# Shaping a nanobody against an AlpA family regulator

The target was an AlpA family transcriptional regulator from Rhodanobacteraceae. Its binding site combined a helical face with neighboring loops and strands.

Target sequence: MGHFDIPAAQPIRFLKLPEVLHRLGISRSEFFRRAHTIPNWPLPIRMGLRCVVYSSAEVDAYMQDCVAKRDQQRAA

Starting nanobody: QVQLVETGGGLVQAGGSLRLSCAASGNISNLNFVGWYRQAPGKQRELVAAIIGDVLIFYADSVQGRFTISRDNAKNAVYLQMNSLTPEDTAVYFCNAKSGRAAPGGGRYPYWGQGTQVTVSS

Modelled complex:
Amino acid sequence: MGHFDIPAAQPIRFLKLPEVLHRLGISRSEFFRRAHTIPNWPLPIRMGLRCVVYSSAEVDAYMQDCVAKRDQQRAA
Amino acid sequence: QVQLVETGGGLVQAGGSLRLSCAASGNISNLNFVGWYRQAPGKQRELVAAIIGDVLIFYADSVQGRFTISRDNAKNAVYLQMNSLTPEDTAVYFCNAKSGRAAPGGGRYPYWGQGTQVTVSS
Repeated sequence: MGHFDIPAAQPIRFLKLPEVLHRLGISRSEFFRRAHTIPNWPLPIRMGLRCVVYSSAEVDAYMQDCVAKRDQQRAA
Repeated sequence: QVQLVETGGGLVQAGGSLRLSCAASGNISNLNFVGWYRQAPGKQRELVAAIIGDVLIFYADSVQGRFTISRDNAKNAVYLQMNSLTPEDTAVYFCNAKSGRAAPGGGRYPYWGQGTQVTVSS
């Protein structure tokens, strides 16, 4: 029972689109526009014929990348 | 190489209908994002309708209730049914698709067709 797990840095949760929009702070329209143009945008996971979710890890990674780009500009 | 080919454009009277088709050729294994953009003279290209993951559907407010996007996964084809057309719908319509996450170091880019003209006369 006391075994060390080696998980990802955070537990992965599957998120429905409304929660993804809330975390990113963007509108549904902007989500669809960004899904087209941004190479590292979170990818949909189909869990059934009518069920699409997103990995919290991919959403968080995208946000972390945005912060890192801001910090790289400040370090220059 | 990946190519997208749009068909179905043309001239139609206001109130009429058209159905646009977009077929992907080449080496696309999955289409995670498929969509239709349009560009009217003197305007920026705008997203009209899109499907993500075969489930999430978006329509621009200006076309909601009149346009229907759909896809046929067996044919890697996307359709846009356009009803109740008005002159403001006159534009070049572009099919767009994007497959999965980009490959390491290079990345897959969105793919665009060359466009098909839709002209709605009053």

All structures and binding outcomes described here were computed, not measured. Numbering runs sequentially along each chain, with no antibody scheme, and residues are the nanobody's unless assigned to the target.

In the starting model, CDR2 residues Ile52, Leu56 and Phe58 gathered with framework Leu47 around target Phe32. Target His36 lay among Phe33 of CDR1, framework Tyr37 and Trp112, and CDR3 residues Asn96, Lys98 and Pro110. Each candidate was made from and compared with the current lead, initially this starting design.

## CDR3 and CDR2 around target Leu43 and Phe32

The CDR3 edit Gly100→Arg scored far below the starting design. Glycine had only grazed target Leu43, and the arginine variant could not be placed reliably on the target. A long, charged side chain replacing flexible glycine may have disturbed this version of the loop, which already carried Arg101 next door.

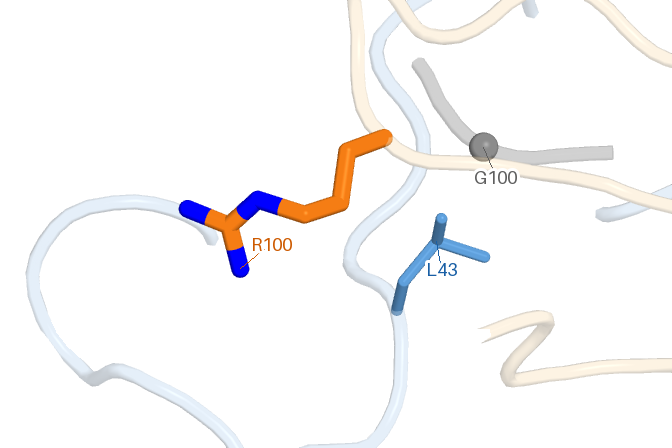
Gly100→Arg near target Leu43, with the old side chain gray, the new one orange and the target's residues blue. Throughout, dashed lines are the polar contacts of just the one model drawn; the text goes by what most predictions agree on, which may be fewer bonds.

Leu56→Glu + Tyr59→Ile + Arg108→Ile was predicted to bind worse. Of the replaced residues, only Leu56 had made steady contact, resting against target Leu17, Phe32, Val52 and Tyr54. The new complex was uncertain, but the cost of burying a carboxylate in that hydrophobic patch offered a plausible explanation.

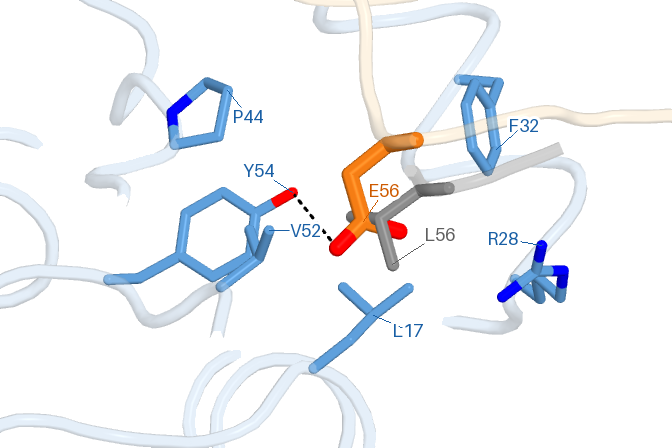
Leu56→Glu among target Leu17, Phe32, Val52 and Tyr54.

Pairing Gly100→Arg + Arg108→Ile in CDR3 gave a large predicted loss, with no dependable binding geometry. Arg108 had no stable partner on the target, and making it hydrophobic failed to rescue the edit at position 100.

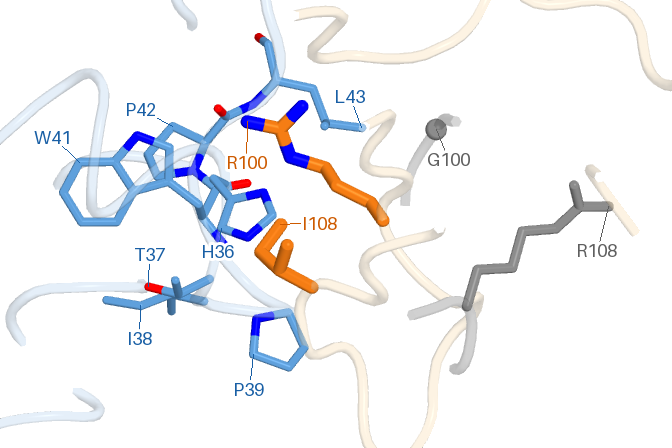
Gly100→Arg + Arg108→Ile laid onto the earlier pose, near target His36, Pro39 and Leu43.

With Ala50→Glu + Ile57→Tyr + Arg101→Val, the nanobody was a much poorer predicted binder. In CDR2, Ala50 had brushed target Phe32, and Ile57 had made a backbone hydrogen bond with target Arg28. Arg101 had lain against target Leu43 and formed a salt bridge with target Glu58. A new charge beside an aromatic ring could have been costly, but the unsettled model left the cause open.

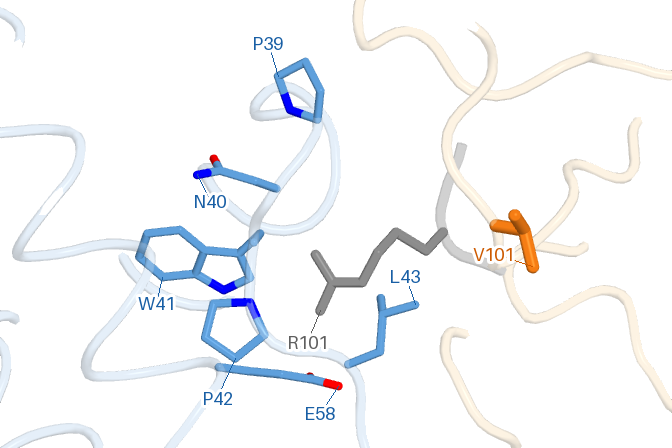
Arg101→Val with target Pro39, Leu43 and Glu58.

Tyr59→Ile alone scored about level with the current lead and was not kept. Neither side chain at this CDR2 position engaged the target steadily. Elsewhere, Arg101 lost its packing against target Leu43, suggesting that this contact mattered little.

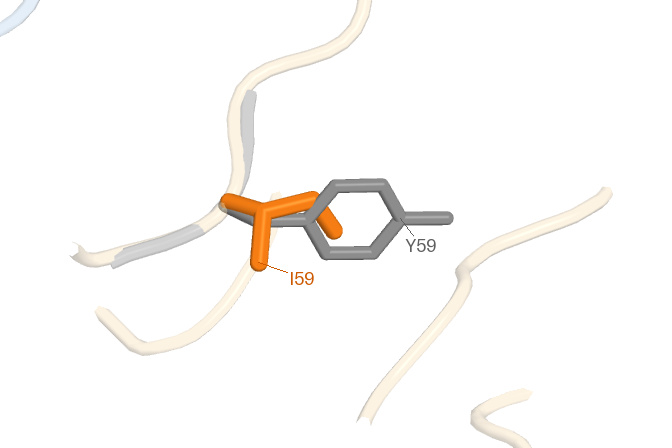
Tyr59→Ile, with no target residue close enough to be drawn.

The candidate Phe58→Tyr + Lys98→Leu was predicted to bind far worse, and its position on the target was unresolved. Phe58 had covered target Ser29 and Phe32. Lys98 had leaned on target His36 while hydrogen-bonding to the backbone of target Ala35 and Ile38. Leucine has no amino group to make those bonds, a possible cause that this paired change could not establish.

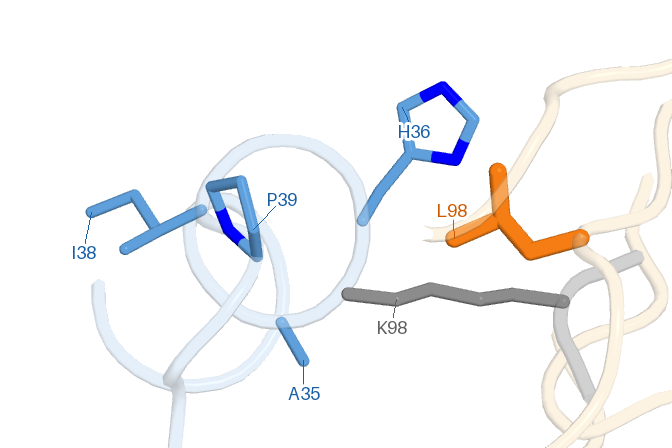
Lys98→Leu beside target Ala35, His36, Ile38 and Pro39.

Ala50→Phe + Ile52→Val + Arg101→Ile scored far below the current lead and yielded no trustworthy complex. Ile52 had fitted against target Phe31, Phe32 and Pro44. Shortening it while greatly enlarging nearby Ala50 may have spoiled that fit, and isoleucine at 101 could not keep the salt bridge to target Glu58.

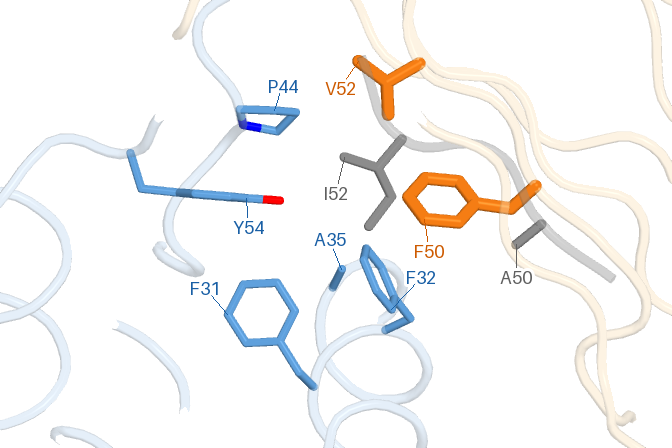
Ala50→Phe + Ile52→Val near target Phe31, Phe32 and Pro44.

## CDR1 and CDR3 along target His36 and Pro39

Phe33→Tyr + Gly100→Arg + Arg101→Lys was predicted to boost binding and became the current lead. Tyr33 preserved the aromatic packing against target Ala35 and His36, whereas neither Arg100 nor Lys101 held a steady contact. These contacts did not explain the gain. The result did suggest that the salt bridge to target Glu58 was dispensable, and that Arg100, harmful alone, was tolerated with different neighbors.

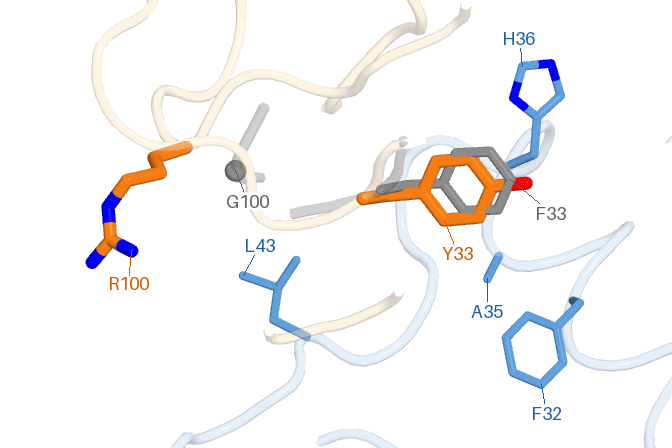
Phe33→Tyr + Gly100→Arg with target Phe32, Ala35, His36 and Leu43.

On this lead, Asn32→Gly + Arg108→Asn + Tyr109→His produced a predicted loss. In CDR1, Asn32 had rested on target Pro44, which glycine scarcely reached. Arg108 had by now gained a backbone-to-backbone hydrogen bond with target Pro39 and packing against target Leu43; asparagine retained only the bond. His109 merely skimmed target Pro39, where tyrosine had packed. Together, the smaller side chains probably left this surface too thinly covered.

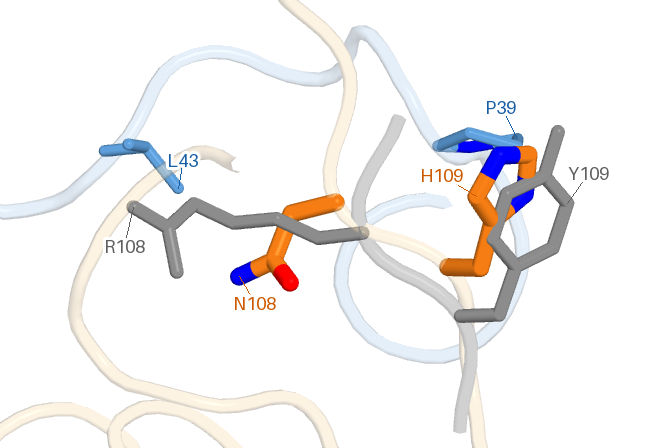
Arg108→Asn + Tyr109→His beside target Pro39 and Leu43.

The single edit Pro110→Asn was predicted to diminish binding sharply. Proline had formed part of the enclosure around target His36, and without it no reliable arrangement emerged. Its ring probably supplied both a nonpolar surface and a restraint on the CDR3 backbone that asparagine could not match.

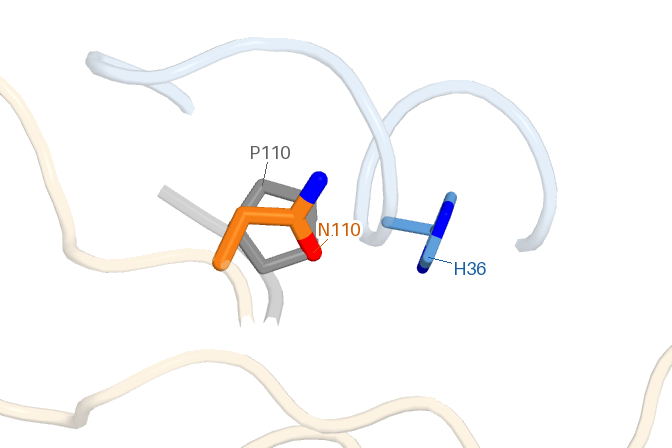
Pro110→Asn laid onto the earlier pose, next to target His36.

Tyr33→Phe + Ile57→Tyr + Tyr109→Lys made a far poorer predicted binder, with an uncertain placement. The edits removed a hydroxyl near target Ala35 and His36, added bulk at the backbone link to target Arg28, and took away the ring lying on target Pro39. Any of these could have contributed.

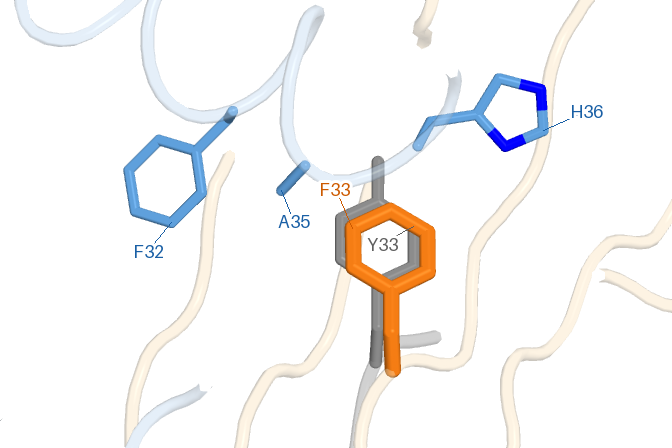
Tyr33→Phe near target Phe32, Ala35 and His36.

## The CDR2 turn at target Arg46

Gly53→Ser + Asp54→Arg brought a large predicted loss, and no convincing complex formed in the model. Gly53 had sat just within reach of target Pro44, Arg46 and Val52, while Asp54 had formed a salt bridge with target Arg46. Reversing the charge likely exchanged attraction for repulsion, although serine may also have strained the turn.

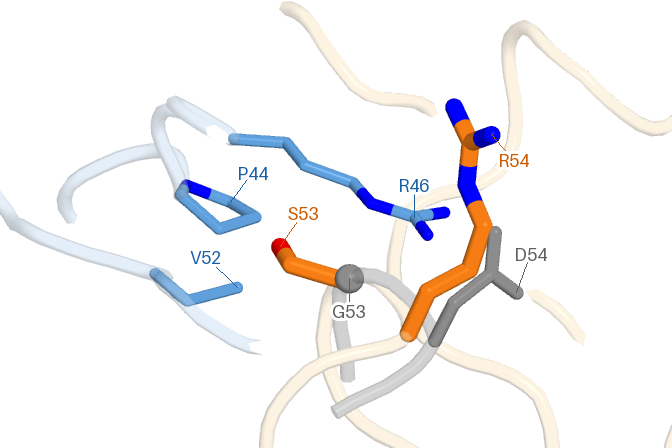
Gly53→Ser + Asp54→Arg laid onto the earlier pose, with target Pro44, Arg46 and Val52.

## The helical face bearing target Phe32 and His36

Phe58→Leu + Asn96→Thr scored above the current lead and replaced it. Leu58 still met target Phe32 but no longer target Ser29. Thr96, like asparagine, both packed against and hydrogen-bonded to target His36.

The nanobody also shifted. Val55 gained packing on target Pro44 and a backbone hydrogen bond to target Arg46, Asn32 moved from target Pro44 to target Leu43, and Leu47 and Ala50 lost their packing with target Phe32. The new seating may have supplied the gain, but neither edit could be credited separately.

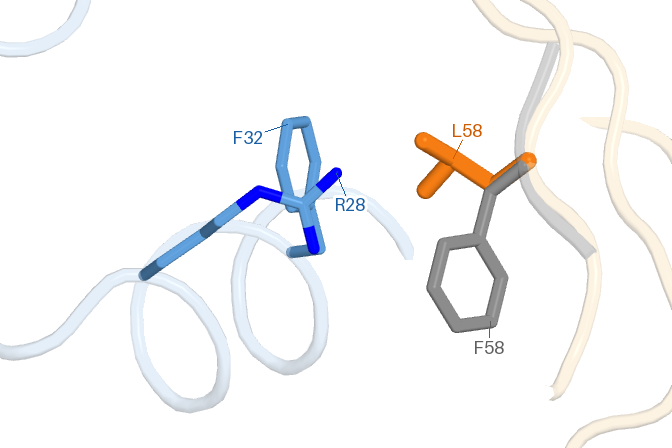
Phe58→Leu near target Arg28 and Phe32, with the old binder laid onto the new pose.

Leu58→Phe + Lys98→Ala + Pro110→Asn was predicted to bind much worse than this lead. In a shifted pose, Phe58 reached target Arg28, Ser29 and Phe32. Ala98, however, lost lysine's hydrogen bonds to the backbone of target Ala35 and Ile38, and both Ala98 and Asn110 only brushed target His36. A loosened CDR3 was the likeliest cause, consistent with the earlier result for Pro110→Asn alone.

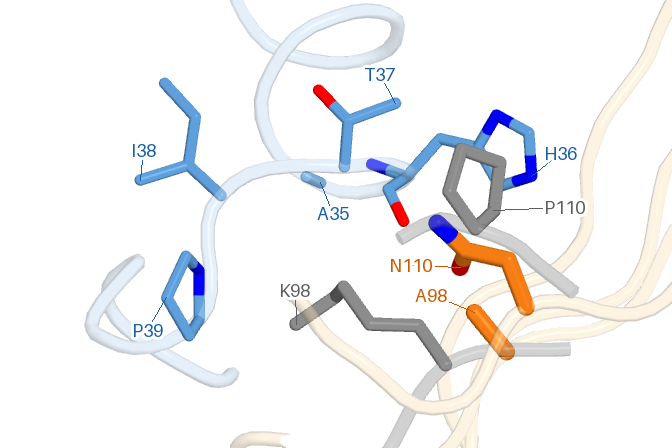
Lys98→Ala + Pro110→Asn along target residues Ala35 to Pro39.

Combining Ile52→Val + Leu58→Tyr + Arg108→Ile led to a steep predicted loss. Locally, little looked amiss: Val52 still met target Phe32 and Pro44, Tyr58 covered target Ser29 and Phe32, and Ile108 reached target Leu43, whereas the current lead's Arg108 had no steady contact. The pose moved, however, costing Tyr37 its hydrogen bond to target His36 and Val55 its backbone bond to target Arg46. The contacts did not identify the edit responsible.

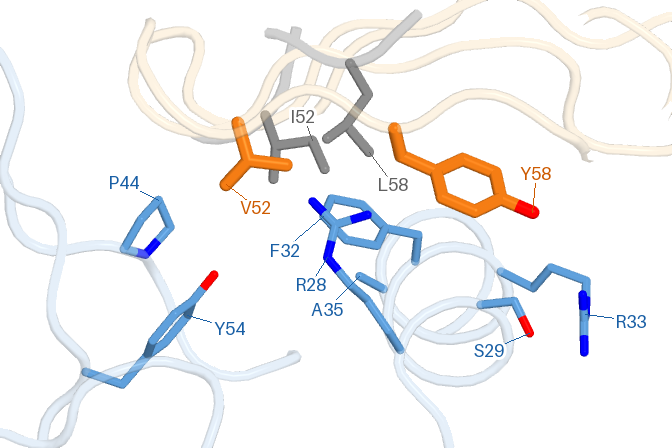
Ile52→Val + Leu58→Tyr with target Ser29, Phe32 and Pro44.

The candidate Tyr33→Met + Thr96→Ser + Arg100→Val scored far below the current lead and had no well-defined pose. Arg100 had only skimmed target Pro39 and Asn40, whereas Tyr33 and Thr96 both pressed against target His36. Losing the aromatic ring and threonine's methyl group may have opened the enclosure around that histidine.

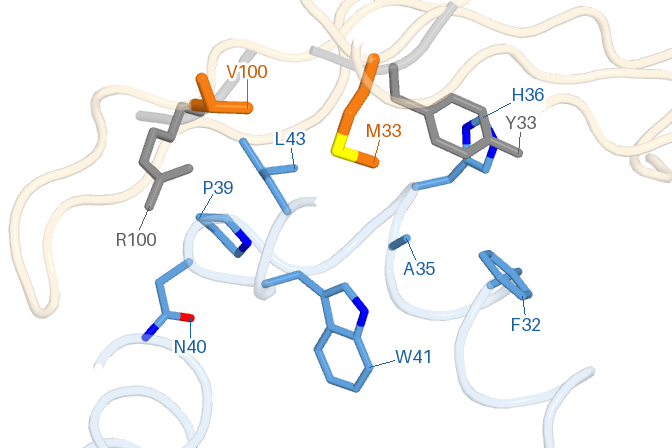
Tyr33→Met + Arg100→Val near target Ala35, His36, Pro39 and Asn40.

Tyr33→Ser + Leu56→Tyr + Arg100→Lys was predicted to diminish binding greatly. Serine offered little to replace the ring against target Ala35 and His36, and tyrosine may have crowded leucine's place on target Phe32 and Pro44. The edit at 100 conserved the charge. Without a dependable structure, these effects could not be separated.

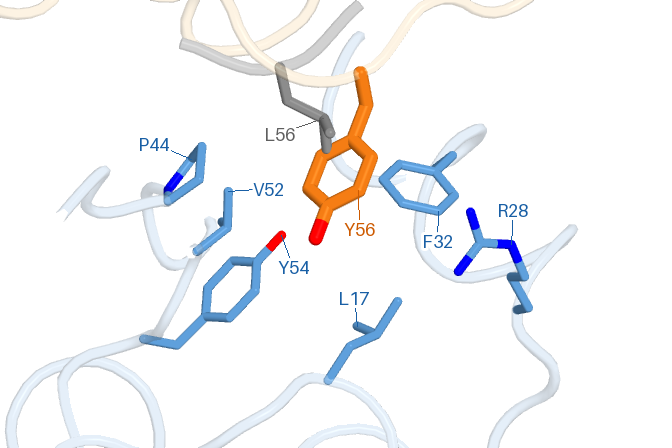
Leu56→Tyr among target Leu17, Phe32, Pro44, Val52 and Tyr54.

Leu58→Tyr alone gave a predicted gain and was carried forward. Tyrosine spanned target Ser29 and Phe32, where leucine had met only the latter; a ring with a polar tip plausibly suited this mixed surface. As the pose shifted, Tyr33 hydrogen-bonded to the backbone of target Phe32, Leu47 regained that residue, and Asn32 returned to target Pro44. Val55 gave up its backbone bond to target Arg46, which was evidently not essential. The earlier losses involving Tyr58 therefore probably reflected the edits and sequence accompanying it.

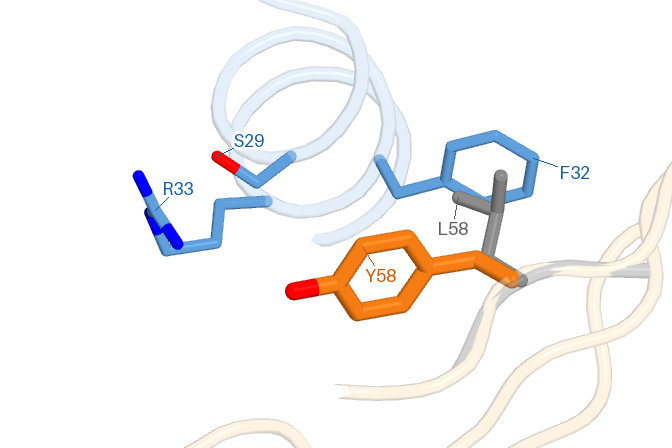
Leu58→Tyr beside target Ser29, Phe32 and Arg33, with the old binder laid onto the new pose.

## The interface as a whole

This candidate was the best overall, with a confidently modelled interface, and was predicted to bind far better than the start. It carried Phe33→Tyr + Phe58→Tyr + Asn96→Thr + Gly100→Arg + Arg101→Lys.

Final nanobody: QVQLVETGGGLVQAGGSLRLSCAASGNISNLNYVGWYRQAPGKQRELVAAIIGDVLIYYADSVQGRFTISRDNAKNAVYLQMNSLTPEDTAVYFCTAKSRKAAPGGGRYPYWGQGTQVTVSS

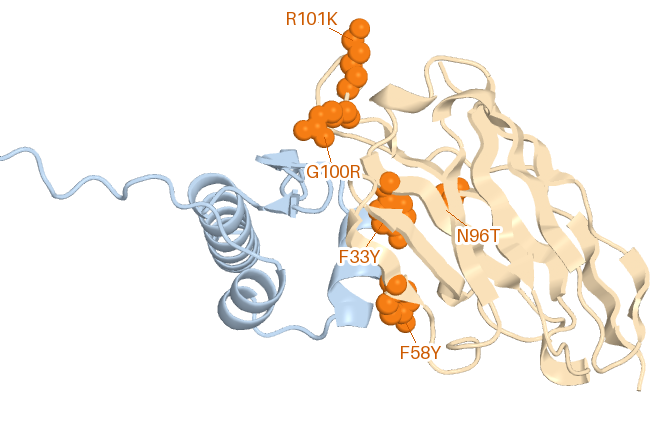
The final complex, with the target pale blue, the binder pale orange and side chains that differ from the start as orange spheres.

The predictions favored a binder that enclosed both Phe32 and His36 of the target. Around target Phe32, this meant nonpolar Leu47, Ala50, Ile52 and Leu56, with tyrosine preferred over leucine at 58. Around target His36, it meant an aromatic ring at 33, a small hydrogen-bonding residue at 96, lysine at 98 to reach the target backbone, and proline at 110, supported by framework Tyr37 and Trp112. At the rim, acidic Asp54 paired with target Arg46, while the large side chains of Arg108 and Tyr109 covered target Leu43 and Pro39.

The predictions disfavored charge or extra bulk at 50 and 56, charge reversal at 54, loss of the ring at 33, and replacement of Lys98 or Pro110. Single edits directly supported Tyr58 and Pro110, and showed that Arg100 was a liability in the starting sequence. The other preferences were inferred from combined edits and remained less certain.